User: What stands out at this site is an acid: an aspartate on a helix whose neighbours are mostly greasy. The target is a polymerase nucleotidyl transferase domain-containing protein from Bacteria, and the binder is a nanobody. Here are the starting sequences.
Target: MSELRARTEAELKTILDELVNNVQPIFGESLKKVILFGSYARGDFDAESDIDVMLLVNEDEAELNKYSDTLSDLLVLIDLKYDVLIADIVQDYSKFNKFINVLPFYQHVQNEGVVIYEQ
Starting nanobody: QVQLQESGGGLVQAGGSLRLSCAASGNIDNLRAMGWYRQAPGKEREFVAGILKSGIALYADSVKGRFTISRDNAKNTVYLQMNSLKPEDTAVYYCAVFLNRRNIGLGRHLYWGQGTQVTVSS

The two are predicted to dock like this:
């Protein structure tokens, strides 16, 4: 079929809107924020770049693991539909906020990230 | 290597119906999703529909309500029921399969076949 290619800002918005719309029913009120990070957030992406997203969910880590298969399957469908690779990270919202000034990865996501959904 | 065999294309009048099928074989142990793309003359190839093992499906906006995707997991076969066909549905339809995302390092996890022509006359 097609090779992976870099996405325009308009295409990216369409993909991310569909992602948000489909993950909301999975997590319900617990979905607090979705952050685009990585090369697409920085603007230095290329044709091989993943779309990196963090989903901040207000539930205990054990509760998040039960959604892993459902989320993975949804992402495969979106990947298929748009011919992209979405690399997701699901994180406890309280933990993210508590450790934002301590963990370098969280600082990275906060500093370069683009909030695409927030309750 | 993955082999895909499409069938069911043909010529049909506007408003008519066709059913496409595609069987997947070969190295398909981690088959996650199956689906269809199409390419009309002079246009980019576009997604039509996709379906998971679970039966959860996703459609392009242009075909929602008219097309229905289904699969037979035992046969690794995907079907596309196309109703209320329009001339703008005229295209080569490609079966597509998506293998396990977690096998990253091979670079490409989306495979498709040779295609089958669908022509919708007015």
């Amino acid at each position: 079929m097609s090779e992976l290619r870099a996405r325009t800002e308009a295409e990216l918005k369409t993909i991310l809107d569909e992602l948000v719309n489909n993950v909301q029913p999975i997590f319900g009120e617990s979905l607090k924020k979705v952050i685009l990070f990585g090369s697409y957030a920085r603007g230095d992406f290329d044709a091989e770049s993943d779309i990196d997203v963090m989903l901040l969910v207000n539930e205990d880590e054990a509760e998040l693991n039960k959604y892993s298969d459902t989320l993975s399957d949804l992402l495969v469908l979106i990947d298929l539909k748009y011919d992209v690779l979405i690399a997701d990270i699901v994180q406890d919202y309280s933990k993210f906020n508590k450790f934002i000034n301590v963990l370098p990865f969280y600082q990275h996501v906060q500093n370069e990230g683009v909030v695409i959904y927030e309750q | 290597q993955v082999q895909l065999q499409e069938s069911g294309g043909g010529l049909v009048q506007a408003g008519g119906s066709l059913r496409l099928s595609c069987a997947a074989s070969g190295n398909i142990d981690n088959l996650r999703a199956m689906g269809w793309y199409r390419q009309a003359p002079g246009k980019e190839r576009e997604f039509v529909a996709g379906i998971l093992k679970s039966g959860i499906a996703l459609y392009a906006d242009s075909v929602k309500g008219r097309f229905t995707i289904s699969r037979d997991n035992a046969k690794n076969t995907v079907y596309l029921q196309m109703n209320s066909l329009k001339p703008e549905d005229t295209a080569v339809y490609y079966c597509a399969v998506f293998l396990n995302r977690r096998n990253i390092g091979l670079g490409r996890h989306l495979y498709w076949g040779q295609g089958t022509q669908v022509t919708v006359s007015s």
The aspartate is target D73. How does the nanobody meet it?

Expert: Mainly through CDR2, where binder L52 packs on target D73, V76 and L77. Beside it, L58 covers L77 and K81. R32 in CDR1 hydrogen-bonds to S72 and packs on V76, while F98 in CDR3 packs on V76 and D79. From the framework, Y37 and F47 hold L80, and W112 reaches M1 and S2. Numbering simply runs along each chain. Nothing here was measured in a laboratory: structures and effects alike are a prediction model's output.

User: Start with I56K. I56, in CDR2, only grazes target L77. What does a lysine do there?

Expert: The mutant is predicted to bind about as tightly as the starting design, which remains the incumbent. K56 still only grazes L77, so the swap probably changes little at the surface. Elsewhere, binder L110 now packs on L80.

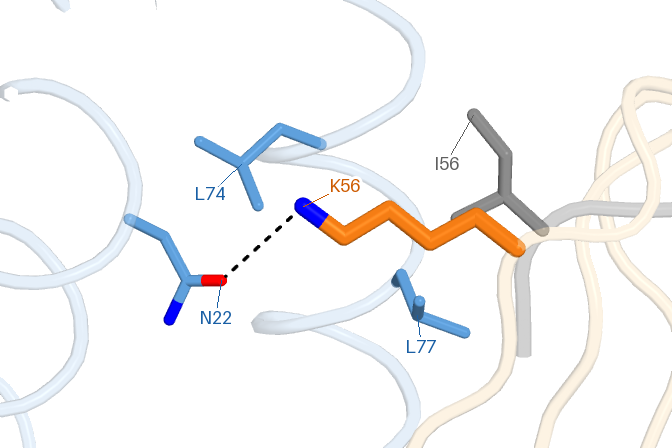
I56K, with target residues N22, L74 and L77; the old side chain is gray, the new one orange and the target blue. These views use one predicted model apiece and draw its polar contacts as dashes; the text goes by what most predictions agree on, which may be fewer bonds.

User: Next, R32E/L52V. That replaces the arginine bonded to S72, and trims the leucine lying on D73, V76 and L77.

Expert: This mutant is predicted to bind far more tightly, and becomes the incumbent. E32 barely meets V76, and V52 keeps D73 and L77. Around them, S54 gains a hydrogen bond to D73, I56 packs on D73, and F98 reaches L85. The smaller valine may let CDR2 settle closer to D73, but with two mutations made together, neither can claim the credit yet.

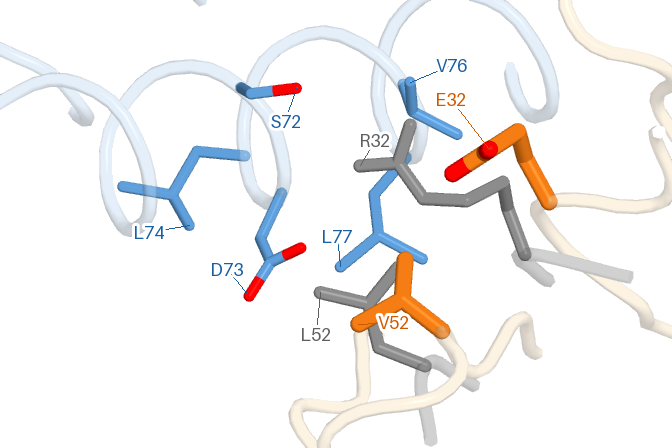
R32E/L52V, with target residues S72, D73, L74, V76 and L77.

User: Now L58P/H109Y. L58 packs on L77 and K81, and H109, in CDR3, packs on L85.

Expert: Predicted binding is far weaker, so the incumbent stays. The model finds no placement it trusts, which leaves no contacts to interpret. Proline is rigid and shorter than leucine, which may hurt in CDR2, but this pair can't separate its effect from that of Y109.

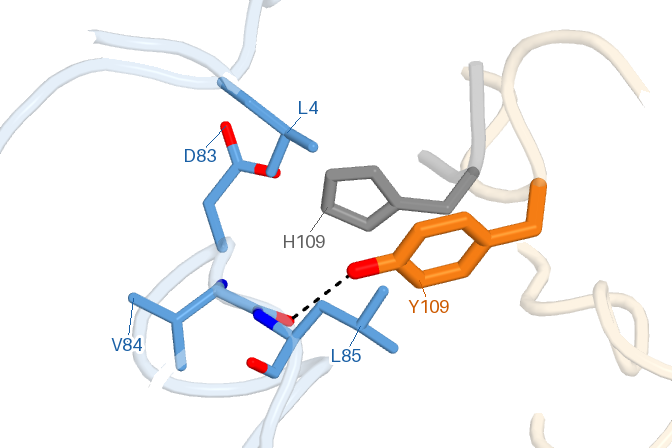
H109Y from the L58P/H109Y mutant, with target residues L4, D83, V84 and L85.

User: What about V52L, which puts the original leucine back while E32 stays? V52 currently touches D73 and L77.

Expert: The mutant is predicted to bind far more weakly, and the incumbent holds. L52 actually regains V76 alongside D73 and L77, yet the whole pose shifts. S54 loses its hydrogen bond to D73, Y37 loses one to the backbone of K81, and H109 leaves L85. Leucine is probably too large here. This single mutation also shows that, with E32 present, valine matters a great deal.

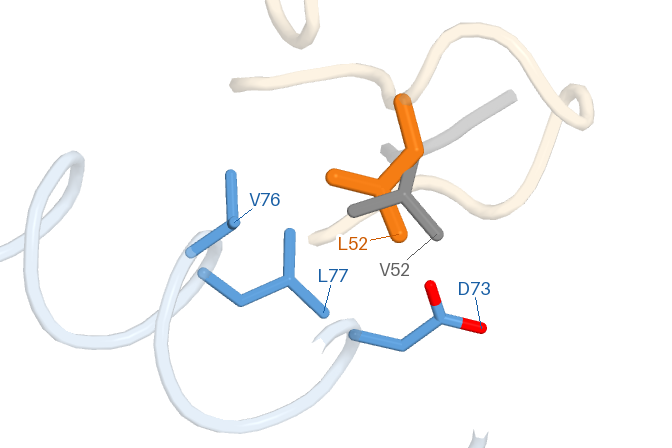
V52L, with target residues D73, V76 and L77.

User: Then try H109Y by itself, replacing the histidine that packs on L85.

Expert: It is predicted to bind more weakly, though the drop is smaller than for the pair with L58P. The incumbent is unchanged. Y109 has no steady contact with the target, while E32 now packs on V76. Losing L85 may contribute, but the contacts don't fully explain the result.

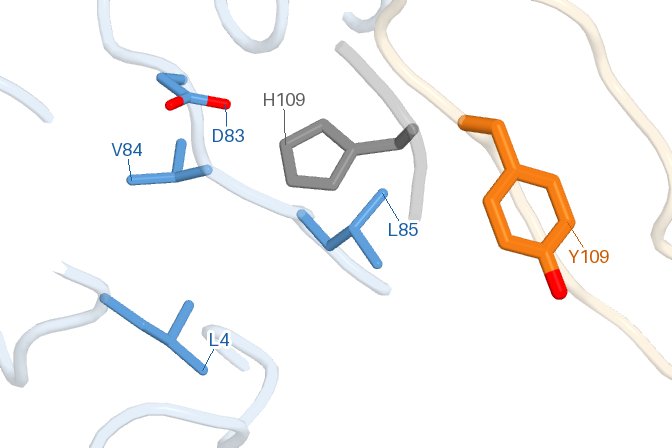
H109Y alone, with target residues L4, D83, V84 and L85.

User: Back to CDR2 with I51L/S54Y. I51 just brushes L77, and S54 hydrogen-bonds to D73.

Expert: Far weaker binding is predicted, and the incumbent stays in place. Again the model settles on no reliable pose, so the new contacts can't be read. Tyrosine's bulk beside D73 is a plausible cause, though I51L changed at the same time.

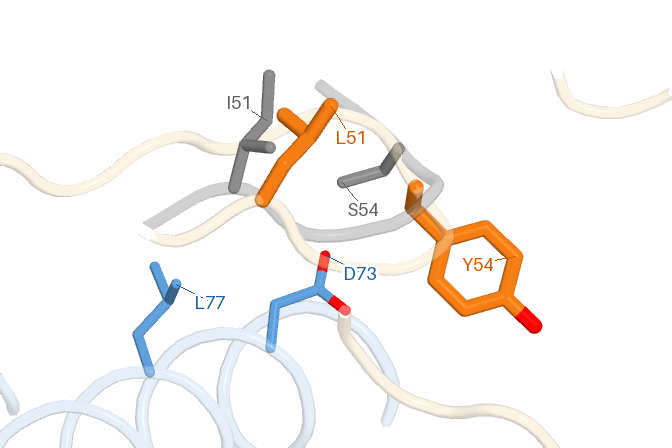
I51L/S54Y, with target residues D73 and L77.

User: And R101H? That CDR3 arginine lightly touches L85, I86 and A87.

Expert: No real change: the mutant is predicted to bind about as tightly, and the incumbent is kept. H101 makes no steady contact, and E32 picks up V76. R101's touches were slight, so little was probably at stake.

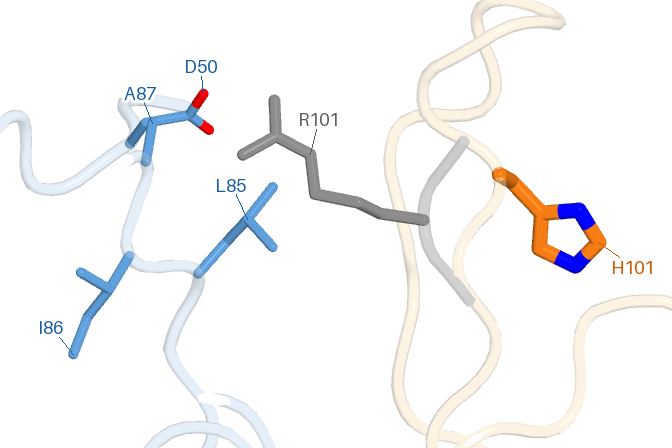
R101H, with target residues D50, L85, I86 and A87.

User: Consider F98Y/Y111S, also in CDR3. F98 packs on V76, D79, L80 and L85, while Y111 only skims M1.

Expert: Predicted binding is again about the same, so the incumbent carries on. Y98 keeps V76 and D79 and adds a hydrogen bond to D79, but gives up L80 and L85. S111 has no steady contact. E32 and V52 both now pack on V76. The polar gain and the greasy losses may roughly cancel.

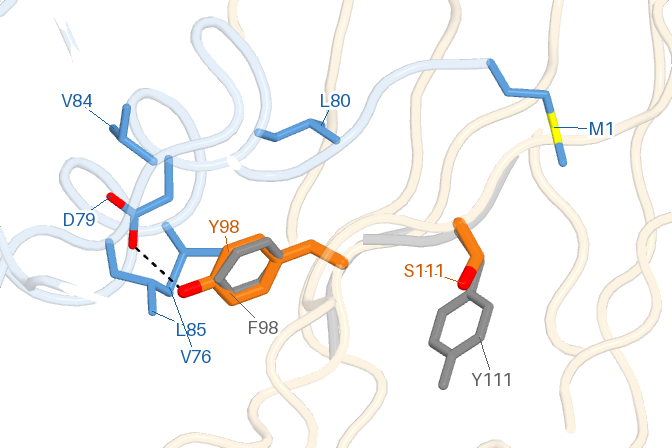
F98Y/Y111S, with target residues M1, V76, D79, L80, V84 and L85.

User: Position 56 again, this time I56M. In the incumbent, I56 packs on D73 and L77.

Expert: This mutant is predicted to bind more tightly, and takes over as the incumbent. M56 holds D73 and L77 and adds L74, while V52 now packs on V76 too. Methionine is long, flexible and greasy, which probably suits this patch. The charged K56, tried on the starting design, only grazed L77.

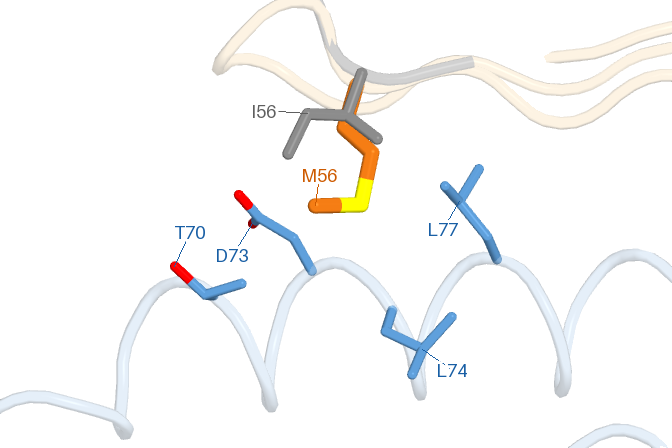
I56M, with target residues T70, D73, L74 and L77.

User: Could G50S/L58W cover more of the helix? G50 grazes L77 and L80, and L58 packs on L77 and K81.

Expert: It does cover more, yet it is predicted to bind more weakly, and the incumbent remains. W58 spreads over E18, N22, L74, L77, I78 and K81, S50 packs on L80, and R108 gains L85. In exchange, M56 loses L74, H109 loses L85, and Y37 loses its hydrogen bond to the backbone of K81. The large tryptophan may be crowding its neighbours, though G50S could share the blame.

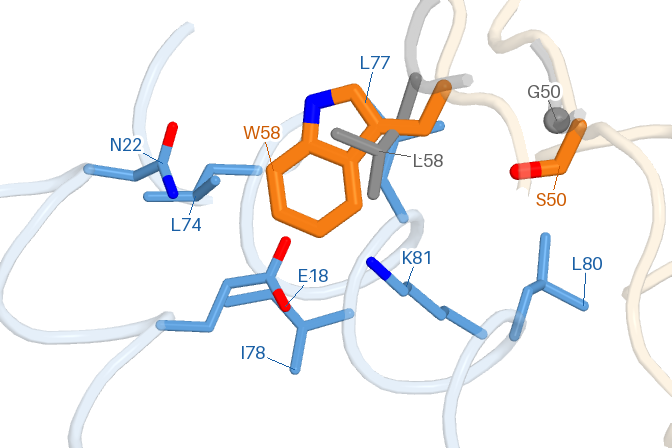
G50S/L58W, with target residues E18, N22, L74, L77, I78, L80 and K81.

User: Now S54D/L58R, which changes the serine bonded to D73 and the leucine on L77 and K81.

Expert: The mutant is predicted to bind more weakly, leaving the incumbent as it was. R58 gains a hydrogen bond to N22 and keeps L77, but no longer packs on K81. D54 sits close to D73, and two negative charges probably repel. Binder A33 gains V76, and H109 loses L85. The two mutations' shares can't be separated.

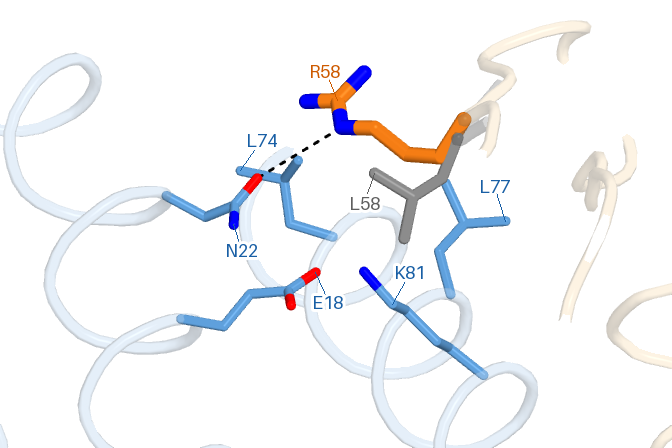
L58R from the S54D/L58R mutant, with target residues E18, N22, L74, L77 and K81.

User: V52I/M56L looks conservative. V52 packs on D73, V76 and L77, and M56 on D73, L74 and L77.

Expert: Even so, it is predicted to bind far more weakly, and the incumbent stands. I52 loses V76, L56 keeps only L77, and the unchanged S54 loses its hydrogen bond to D73. Small differences in shape probably matter in this tight patch, though the pair doesn't say which one matters more.

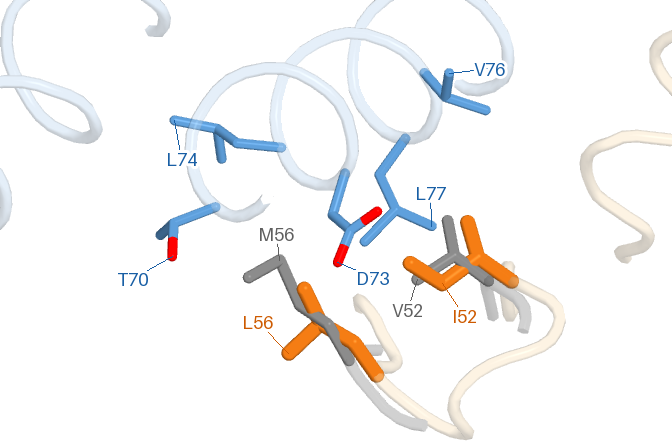
V52I/M56L, with target residues T70, D73, L74, V76 and L77.

User: And I51K/S54W? I51 barely reaches L77, and S54 still bonds to D73.

Expert: Weaker binding is predicted, with no change of incumbent. K51 touches L77 as lightly as before. W54 only skims D73, without the hydrogen bond, and V52 loses V76. Tryptophan is probably too bulky to replace serine here, but K51 came along with it.

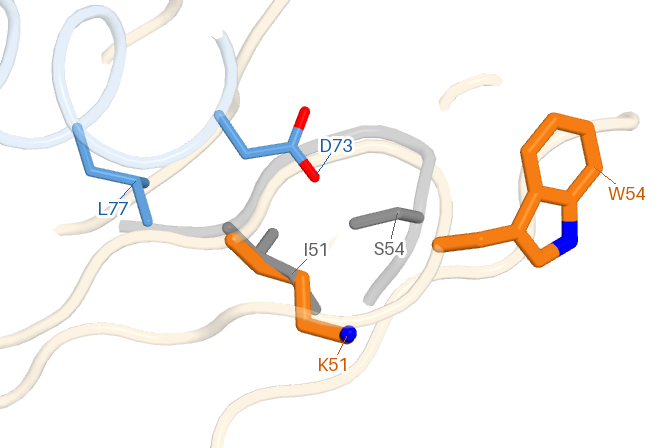
I51K/S54W, with target residues D73 and L77.

User: Try shrinking F98, which packs on V76, D79, L80 and L85, with F98V.

Expert: The mutant is predicted to bind about as tightly, so the incumbent stays. V98 keeps V76 and L80, and A33 gains V76, while V52 loses V76 and H109 loses L85. The aromatic ring seems dispensable here, perhaps because a smaller greasy side chain still covers L80.

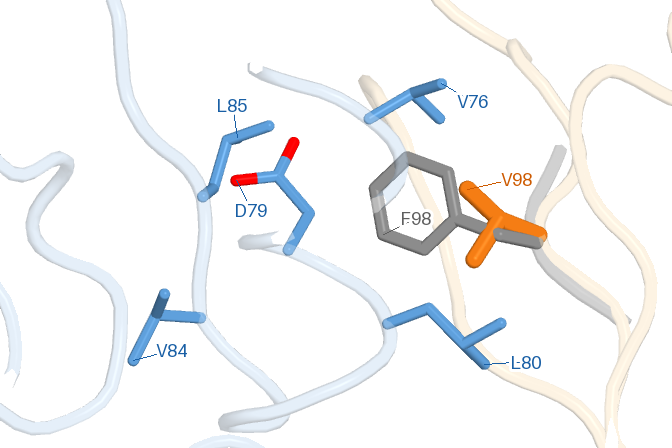
F98V, with target residues V76, D79, L80, V84 and L85.

User: What about S54T, a gentler change to the serine that bonds to D73?

Expert: It is predicted to bind with essentially unchanged strength, and the incumbent is retained. T54 still hydrogen-bonds to D73, although V52 loses V76. Threonine keeps the hydroxyl and adds little bulk, which probably explains why it is tolerated.

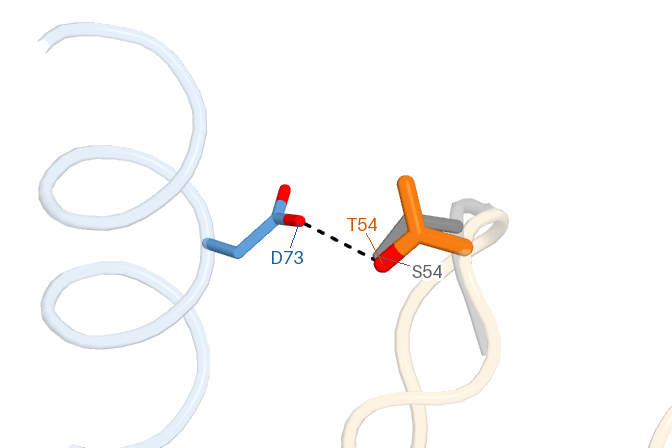
S54T, with target residue D73.

User: Next, E32R/F98L. E32 packs on V76, and F98 on V76, D79, L80 and L85. This returns position 32 to its starting arginine.

Expert: This mutant is predicted to bind more tightly and becomes the incumbent. R32 packs on V76 and hydrogen-bonds to S72, while L98 keeps D79 and L80. H109 loses L85. The regained polar contact may help, but the gain belongs to the pair, since neither mutation was tried alone.

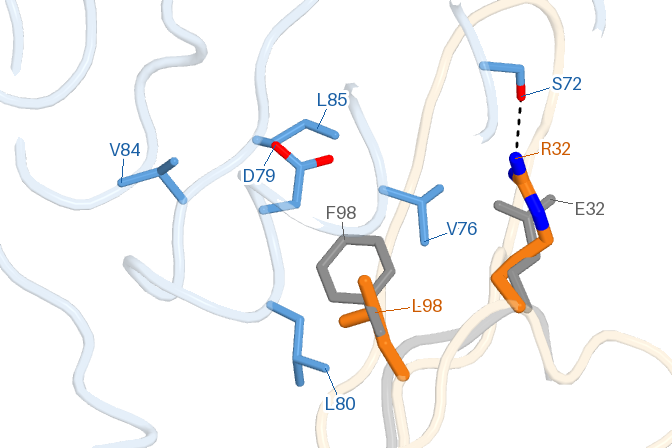
E32R/F98L, with target residues S72, V76, D79, L80, V84 and L85.

User: So where does that leave the best design?

Expert: With that last mutant, which is predicted to bind far more tightly than the start. It differs from the start by L52V, I56M and F98L.
Best design: QVQLQESGGGLVQAGGSLRLSCAASGNIDNLRAMGWYRQAPGKEREFVAGIVKSGMALYADSVKGRFTISRDNAKNTVYLQMNSLKPEDTAVYYCAVLLNRRNIGLGRHLYWGQGTQVTVSS
In its modelled interface, R108 also forms a salt bridge with target D83, and L110 packs on S2 and D83.

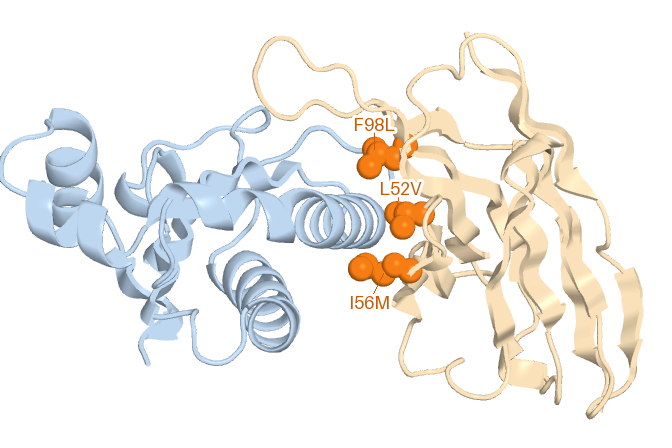
The whole final complex, target pale blue and binder pale orange, with the side chains that differ from the start as orange spheres.

User: What does this target want from a binder?

Expert: The predictions favor a closely fitted CDR2 over D73, L74, V76 and L77. Position 52 wants a valine: leucine fares far worse, and so does isoleucine, though that was tested only alongside M56L. Position 54 wants a small hydroxyl side chain to bond D73. Serine and threonine serve equally, while tyrosine, tryptophan and aspartate all appear in weaker mutants, each with a second mutation. At 56, a long, flexible, uncharged methionine does best.

Leucine at 58 is the safest choice over L77 and K81. Proline, tryptophan and arginine all accompany weaker predicted binding, though never alone. Position 98 is more forgiving: it needs a greasy surface over L80, not necessarily a ring. Arginine at 32 can bond S72, but its own contribution remains unresolved. Y37, F47, R108 and W112 frame the site and were never varied, so their contacts are a reason to keep them, not proof of need.

Avoid negative charge beside D73, extra bulk in CDR2, and tyrosine at 109. Above all, don't simply count on more contact: W58 touches more of the target, yet its mutant is predicted to bind more weakly.